The target is an Ecp2 effector protein domain-containing protein from Sordariomycetes.

Target sequence: MVPLSLSTIAVLASSSLVMAMPAPASNDNGAEAFSWENWVEGIIADPNGNHLSPEDAVEASKAAEAKRSLETRDASCRGDDVAEKSAYVPDAVACINQLASYGDKACKANSAVTVMCKIGGAQITAVVPGGRYPTSDTCQNMARAAGKIMDKCTRADQTVNGADYSFGNGNIAIQLSAPTDD

Starting minibinder sequence: MSDKTRKRLKAFLKEFKKYADRIDELNAKGINVDHLFDEAADFAFKLGFFHIFVDFLKEFVKNN

Predicted starting complex, target first:
Amino acid sequence: MVPLSLSTIAVLASSSLVMAMPAPASNDNGAEAFSWENWVEGIIADPNGNHLSPEDAVEASKAAEAKRSLETRDASCRGDDVAEKSAYVPDAVACINQLASYGDKACKANSAVTVMCKIGGAQITAVVPGGRYPTSDTCQNMARAAGKIMDKCTRADQTVNGADYSFGNGNIAIQLSAPTDD
Amino acid sequence: MSDKTRKRLKAFLKEFKKYADRIDELNAKGINVDHLFDEAADFAFKLGFFHIFVDFLKEFVKNN
């Protein structure tokens, strides 16, 4: 009599003997833990996973903004003088979501200034300051840079304008703004 | 715009103009200016005026 059954596999699985309780999910001071950078990393780690929708992420960020220190908002953020050229936050979030979902696919900067995403009232632009184009970075690294811009530069009126360097080869800065009429 | 922001912007623009003028001067002579663009970008980035550098870069590329 030849056993054909998958019972042997089930026996081996049950010999692990662990219906281990899952680790606790979070710590209790997590109400101030929302950051765009963390939200982006969650999408990069598992694009099909259970993440806050763009809309819910915007709502979560409003609560976190009320508690943030103001000292972390100065570098590479556009000042109050040019709000009409700032991205609309929900559309910026849609752009970031798209780029993060592409993962390690190449996002190419073929000129000194290249549009990576344009959705509604937002644009993400790759800027190559030193003439070393064409160059590329992963779309997820551009999303990471945009997440940092969102953390540093988002205003209470749901606008954002700023720049940060992508983590790739060091040749690319990311700018988040309103659409430009190039 | 607050008085503080206006003063910071005026100081930045005065120094940034030196980069812009030097870039234009050397470019007109056919000299490579990549390192000056890198320096201008870093200066604008560190002072929170990177958008002004990007506007200059766009205009430079359009005219050259």

Every structure and binding outcome described here comes from computational prediction, and none from measurement.

## Alanine at 48

What happens with alanine in place of Gly48, in the loop between the binder's second and third helices? The substitution is predicted to impair binding severely, so the starting design stays. Gly48 only grazes the target's Ser76 and Cys77, yet with one added methyl group the binder can no longer be placed reliably. The loop may need a backbone shape that glycine adopts easily, or there may be no room for a side chain.

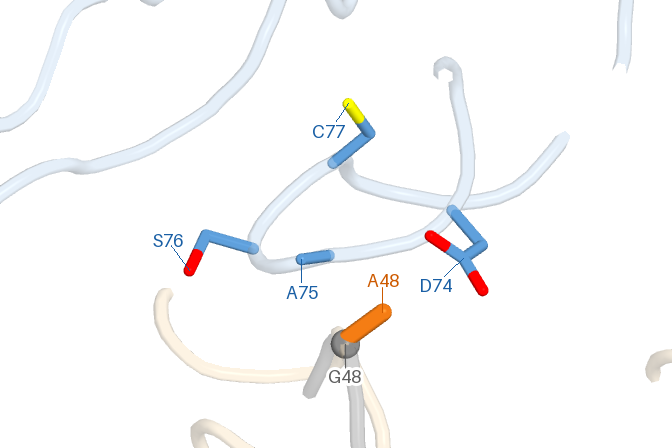
Alanine (orange) in place of Gly48 (gray), with target residues Asp74, Ala75, Ser76 and Cys77 in blue. Each close-up shows one of several predicted models, with close polar atoms joined by dashes; the text follows the consensus of the predictions, so the two can differ.

## Tyrosines at 42 and 54

How does the binder fare with tyrosine in place of both Asp42, in the second helix, and Val54, in the third? This design is predicted to destabilize the complex greatly and is dropped. Asp42 brushes the target's Tyr165, while Val54 rests against its strand residues Val127 and Gln175. The tyrosines yield no trustworthy model of the complex. Crowding is plausible, but either ring could be responsible.

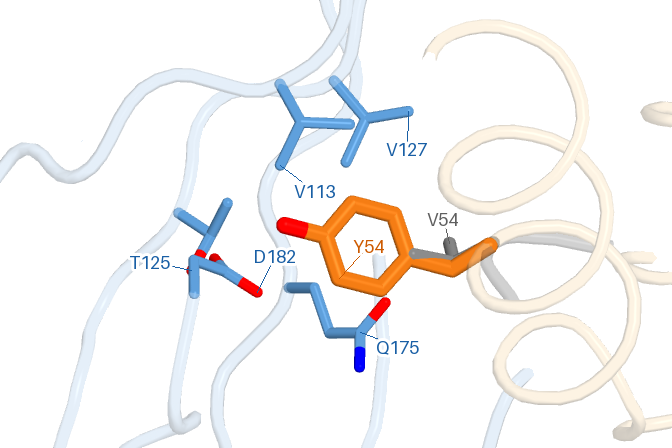
Tyrosine in place of Val54, with target residues Val113, Val127 and Gln175.

## Glycine at 53

What about glycine in place of Phe53, in the third helix? Binding is predicted to be badly impaired, so phenylalanine stays. Its ring lies against the target's Pro129, and without it the binder's position is uncertain. Glycine both removes that nonpolar surface and tends to loosen helices, and either effect could contribute.

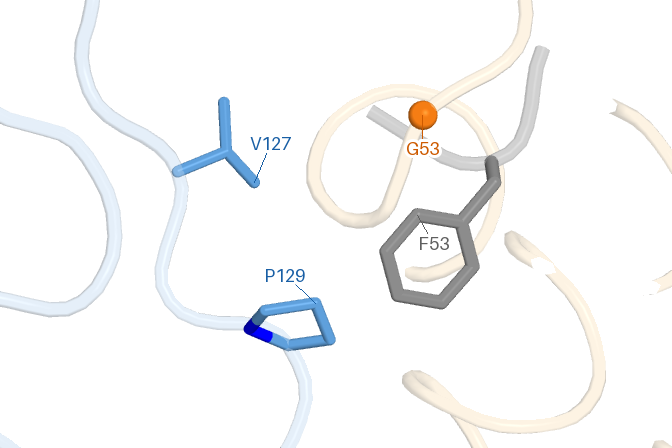
Glycine in place of Phe53, with target residues Val127 and Pro129.

## Valine at 41

What does valine in place of Ala41 do in the second helix? It is predicted to destabilize the complex sharply and is not kept. Ala41 also sits against the target's Pro129, whereas valine gives no dependable arrangement. The likely reading is that the helix comes close enough to leave room for a methyl group, but not a branched side chain.

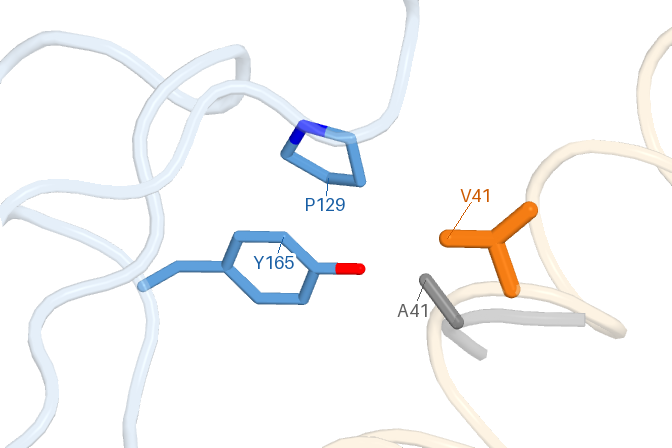
Valine in place of Ala41, with target residues Pro129 and Tyr165.

## Valine at 38

And valine in place of Asp38, one turn earlier in that helix? This is predicted to improve binding, giving a new best design so far. Asp38 forms a salt bridge with the target's Arg132, while valine merely skims its Gly130, so the local contacts do not explain the gain.

Elsewhere, the binder's Thr5 meets target Asp80, and binder Met1 leaves target Asp81. The target's Gly79 gains a backbone hydrogen bond with the binder's Gly48 and contact with its Phe49. Perhaps giving up the salt bridge lets the binder settle differently.

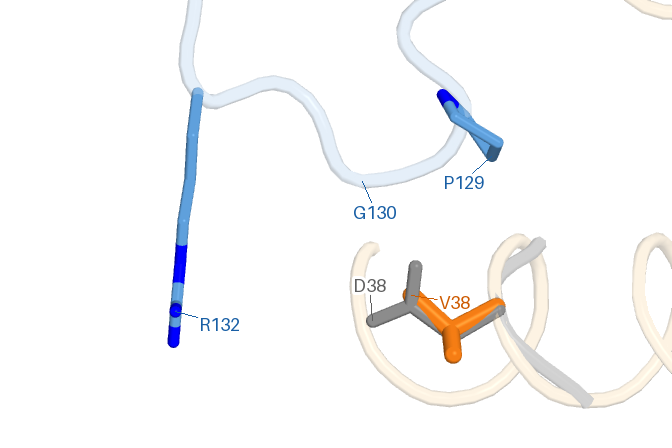
Valine in place of Asp38, with target residues Pro129, Gly130 and Arg132.

## Proline at 34, isoleucine at 50

With Val38 carried forward, what follows from proline in place of Asp34 and isoleucine in place of Phe50? Together they are predicted to impair binding heavily, and neither is kept. Asp34, in the second helix, touches the target's Gly130; Phe50, in the third, covers its strand residues Val127, Ala163 and Ala173. The new contacts cannot be modelled reliably. Proline may distort its helix, or isoleucine may cover too little of that nonpolar patch.

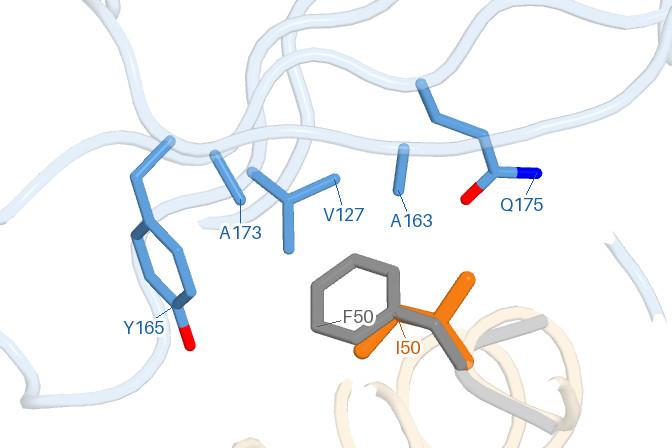
Isoleucine in place of Phe50, with target residues Val127, Ala163 and Ala173.

## Leucine at 34, methionine at 38

What if the second helix carries leucine in place of Asp34 and methionine in place of Val38? The complex is predicted to be strongly destabilized, leaving the best design so far unchanged. Both outgoing residues lie by the target's Gly130, and no convincing fit emerges with their replacements. This target loop may accommodate larger nonpolar groups poorly, though the two effects cannot be separated.

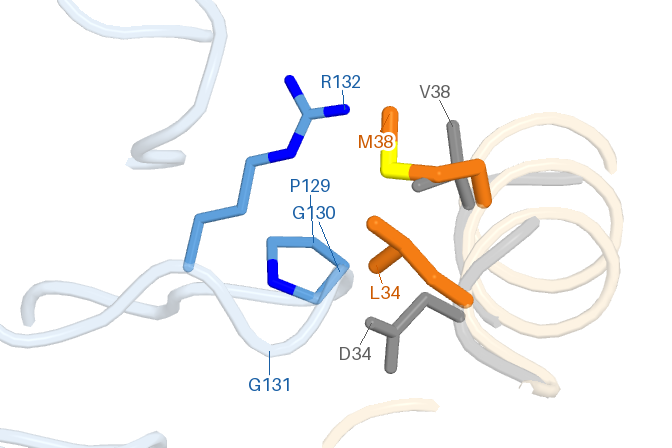
Leucine and methionine in place of Asp34 and Val38, with target residues Pro129 through Arg132.

## Histidine at 5, glutamate at 51

What comes of histidine in place of Thr5, in the first helix, with glutamate in place of His51, in the third? Predicted binding is about the same, and the pair is not adopted. His5 keeps threonine's contact with target Asp80 and also reaches the neighboring Asp81. His51 hydrogen-bonds to the target's Arg78 and Asp80; Glu51 instead makes a salt bridge with that arginine, hydrogen-bonds to target Asn161 and touches target Gln175. The binder's Phe45 also loses contact with target Ala75. Gains and losses may simply cancel.

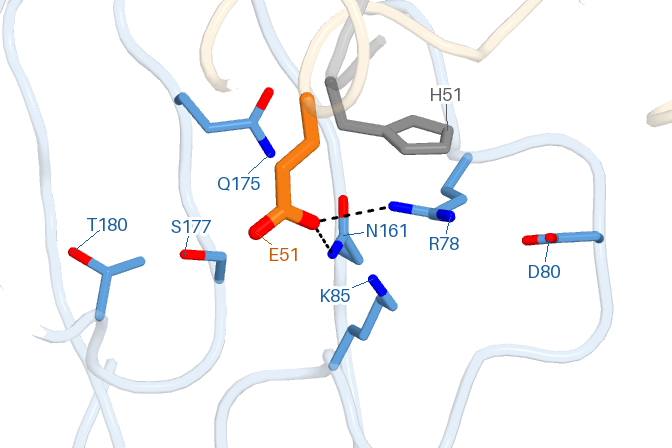
Glutamate in place of His51, with target residues Arg78, Asp80, Asn161 and Gln175.

## Aspartate at 45, tryptophan at 49

How about aspartate in place of Phe45, late in the second helix, and tryptophan in place of Phe49, in the following loop? The design is predicted to impair binding greatly and is set aside. Phe45 lies across the target's Ala75, Ser76 and Ala163 through Tyr165, and Phe49 meets its Gly79. After the substitutions, the binder has no well-defined placement. Burying a charge at 45 could be costly, as could fitting a larger ring at 49.

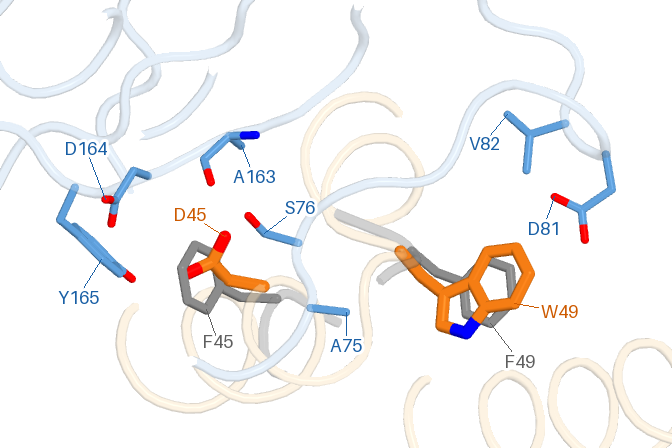
Aspartate and tryptophan in place of Phe45 and Phe49, with target residues including Ser76, Asp81 and Tyr165.

## Methionine at 37

Does methionine in place of Phe37, in the second helix, make a difference? It is predicted to stabilize the complex and joins Val38 in the best design so far. Old and new side chains both make only glancing contact with the target's Pro129, and the binder's Phe45 loses contact with target Ala75. These contacts do not account for the improvement.

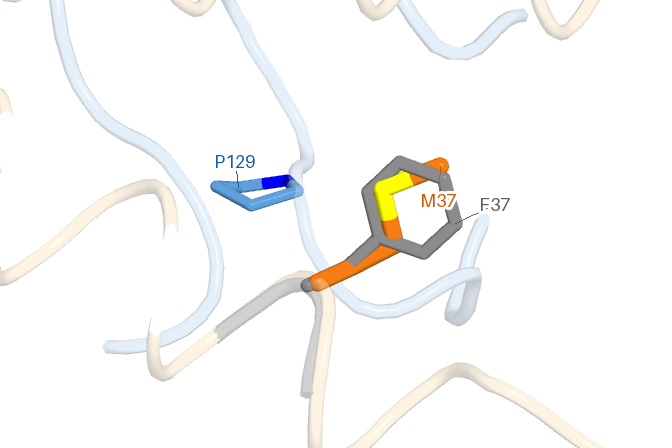
Methionine in place of Phe37, with target residue Pro129.

## Serine at 34, aspartate at 35

What do serine in place of Asp34 and aspartate in place of His35 do early in the same helix? They are predicted to improve binding, and both are carried forward. Where Asp34 simply rests against the target's Gly130, Ser34 hydrogen-bonds to that residue's backbone and to target Arg132. His35 has no lasting target contact, but Asp35 forms a salt bridge with the same arginine. Short polar groups appear to suit this loop, although neither substitution can be credited alone. Meanwhile, the binder's Leu57 loses touch with target Val113.

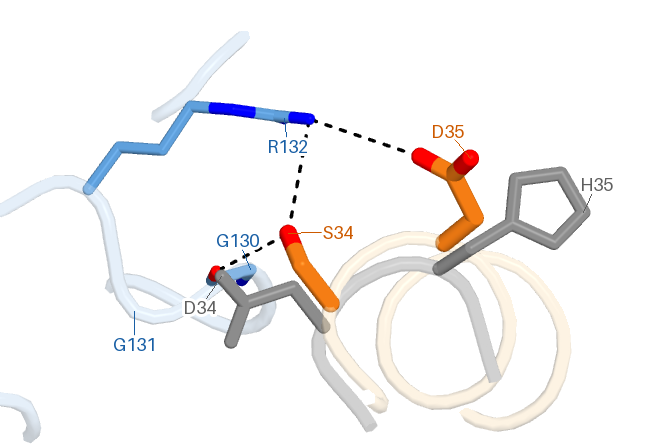
Serine and aspartate in place of Asp34 and His35, with target residues Gly130, Gly131 and Arg132.

## Leucine at 45

What is the effect of leucine in place of Phe45, on its own? Binding is predicted to be essentially unchanged, so the best design so far keeps phenylalanine. Leucine preserves the backbone hydrogen bond to the target's Ser76 and the contacts with its Ser76, Ala163, Asp164 and Tyr165. This suggests that a nonpolar side chain can serve here without an aromatic ring.

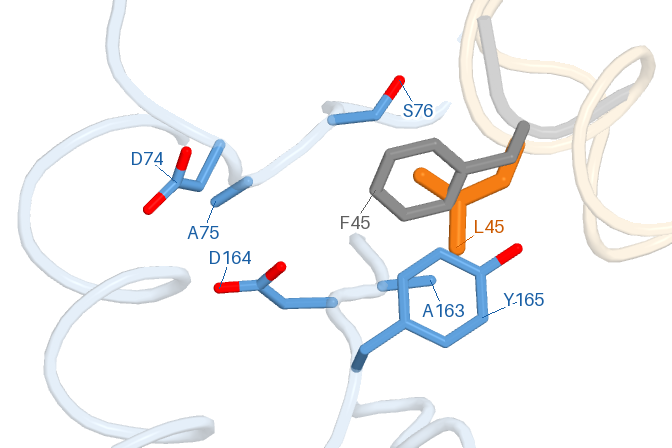
Leucine in place of Phe45, with target residues Ser76, Ala163, Asp164 and Tyr165.

## Asparagine at 42, tryptophan at 45

Where does asparagine in place of Asp42, with tryptophan in place of Phe45, lead? The pair is predicted to destabilize the complex markedly and is discarded. Asn42 keeps the hydrogen bond that Asp42 now makes to target Tyr165. Trp45 touches the same residues as phenylalanine, but trades the hydrogen bond to target Ser76 for one to the backbone of target Ala163.

Farther away, binder Met1 regains target Asp81, but the binder's Thr5 loses target Asp80, and its Gly48 and Phe49 lose target Gly79. The larger ring may push the binder off that loop, though asparagine could contribute.

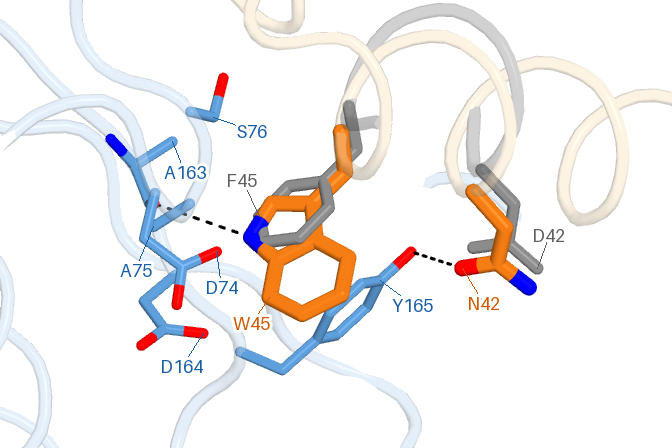
Asparagine and tryptophan in place of Asp42 and Phe45, with target residues Ser76, Ala163 and Tyr165.

## Phenylalanine at 42, tryptophan at 45

And if tryptophan in place of Phe45 comes with phenylalanine in place of Asp42? Severely impaired binding is predicted again, and neither is retained. Phenylalanine cannot make aspartate's side-chain hydrogen bond to target Tyr165, and the model is too uncertain to show new contacts. Both designs containing Trp45 fare poorly, which suggests excess bulk, but neither tests it alone.

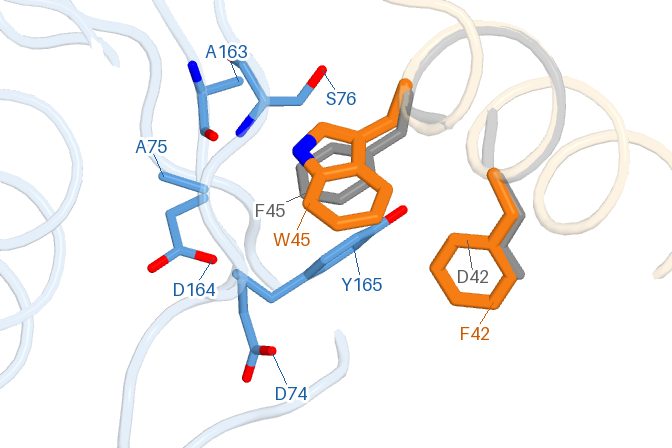
Phenylalanine and tryptophan in place of Asp42 and Phe45, with target residues Ser76, Ala163 and Tyr165.

## Isoleucine at 45, serine at 47

What happens with isoleucine in place of Phe45 and serine in place of Leu47, at the end of the second helix? This design is predicted to improve binding, and both substitutions are kept. Ile45 retains contact with the target's Ala163 and Tyr165 while giving up its Ser76 and Asp164. Ser47 lightly touches target Ala75, where leucine has no consistent partner. The binder's Ser34 and Phe50 also gain contact with target Gly130 and Gln175, respectively. Smaller side chains may let the binder seat more closely, but their separate contributions are unknown.

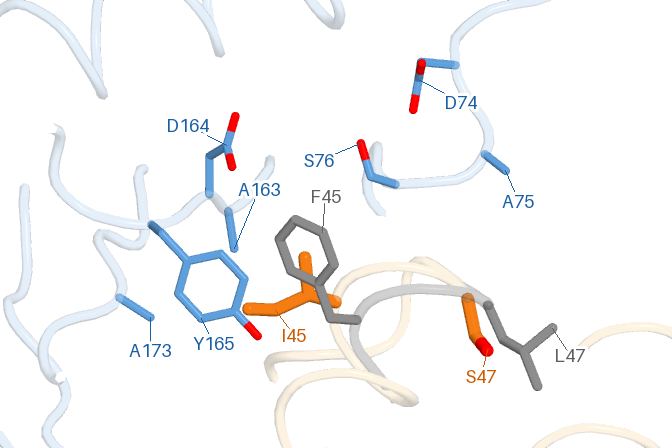
Isoleucine and serine in place of Phe45 and Leu47, with target residues Ala75, Ser76, Ala163 and Tyr165.

## What the target wants

The best design overall carries Ser34, Asp35, Met37, Val38, Ile45 and Ser47. It is predicted to bind far better than the start, with a confidently modelled interface.

Final sequence: MSDKTRKRLKAFLKEFKKYADRIDELNAKGINVSDLMVEAADFAIKSGFFHIFVDFLKEFVKNN

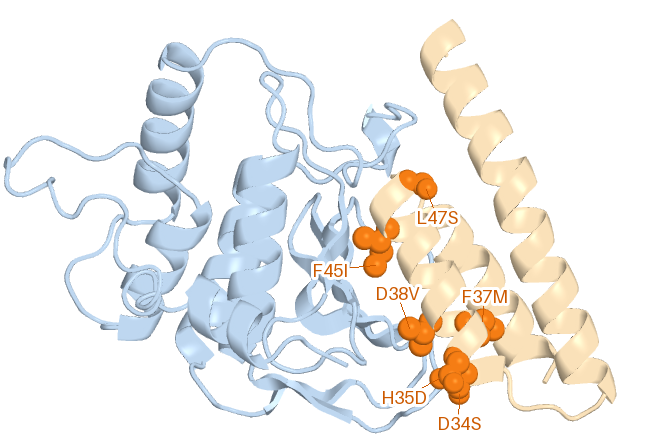
The final complex, with the target pale blue, the binder pale orange and side chains that differ from the start as orange spheres.

So what should a binder offer? The predictions favor a nonpolar center: Phe50 over the target's Val127, Ala163 and Ala173, Val54 beside it, and a small Ala41 and aromatic Phe53 against target Pro129. Binder position 45 accepts phenylalanine, leucine or, alongside Ser47, isoleucine. The binder's Leu57 and Lys58 extend this surface to target Ala112 and Val113.

Around that center, the models favor Gly48 in the binder's loop, hydrogen-bonded to the backbone of target Ala75 and Gly79, with Phe49 and Thr5 against target Asp80. The binder's polar Ser34, Asp42 and His51 supply hydrogen bonds to target Gly130, Tyr165, and Arg78 with Asp80, respectively. Met37 and Val38 are preferred despite little direct contact. Asp35 is favored together with Ser34, though their bonds to target Arg132 are not among the final model's steady contacts.

The predictions argue against enlarging binder residues 41 or 48, or reducing 53 to glycine. Less certainly, since these substitutions come in pairs, they disfavor aspartate or tryptophan at 45, aromatic rings at 42 or 54, proline or leucine at 34, methionine at 38, tryptophan at 49 and isoleucine at 50.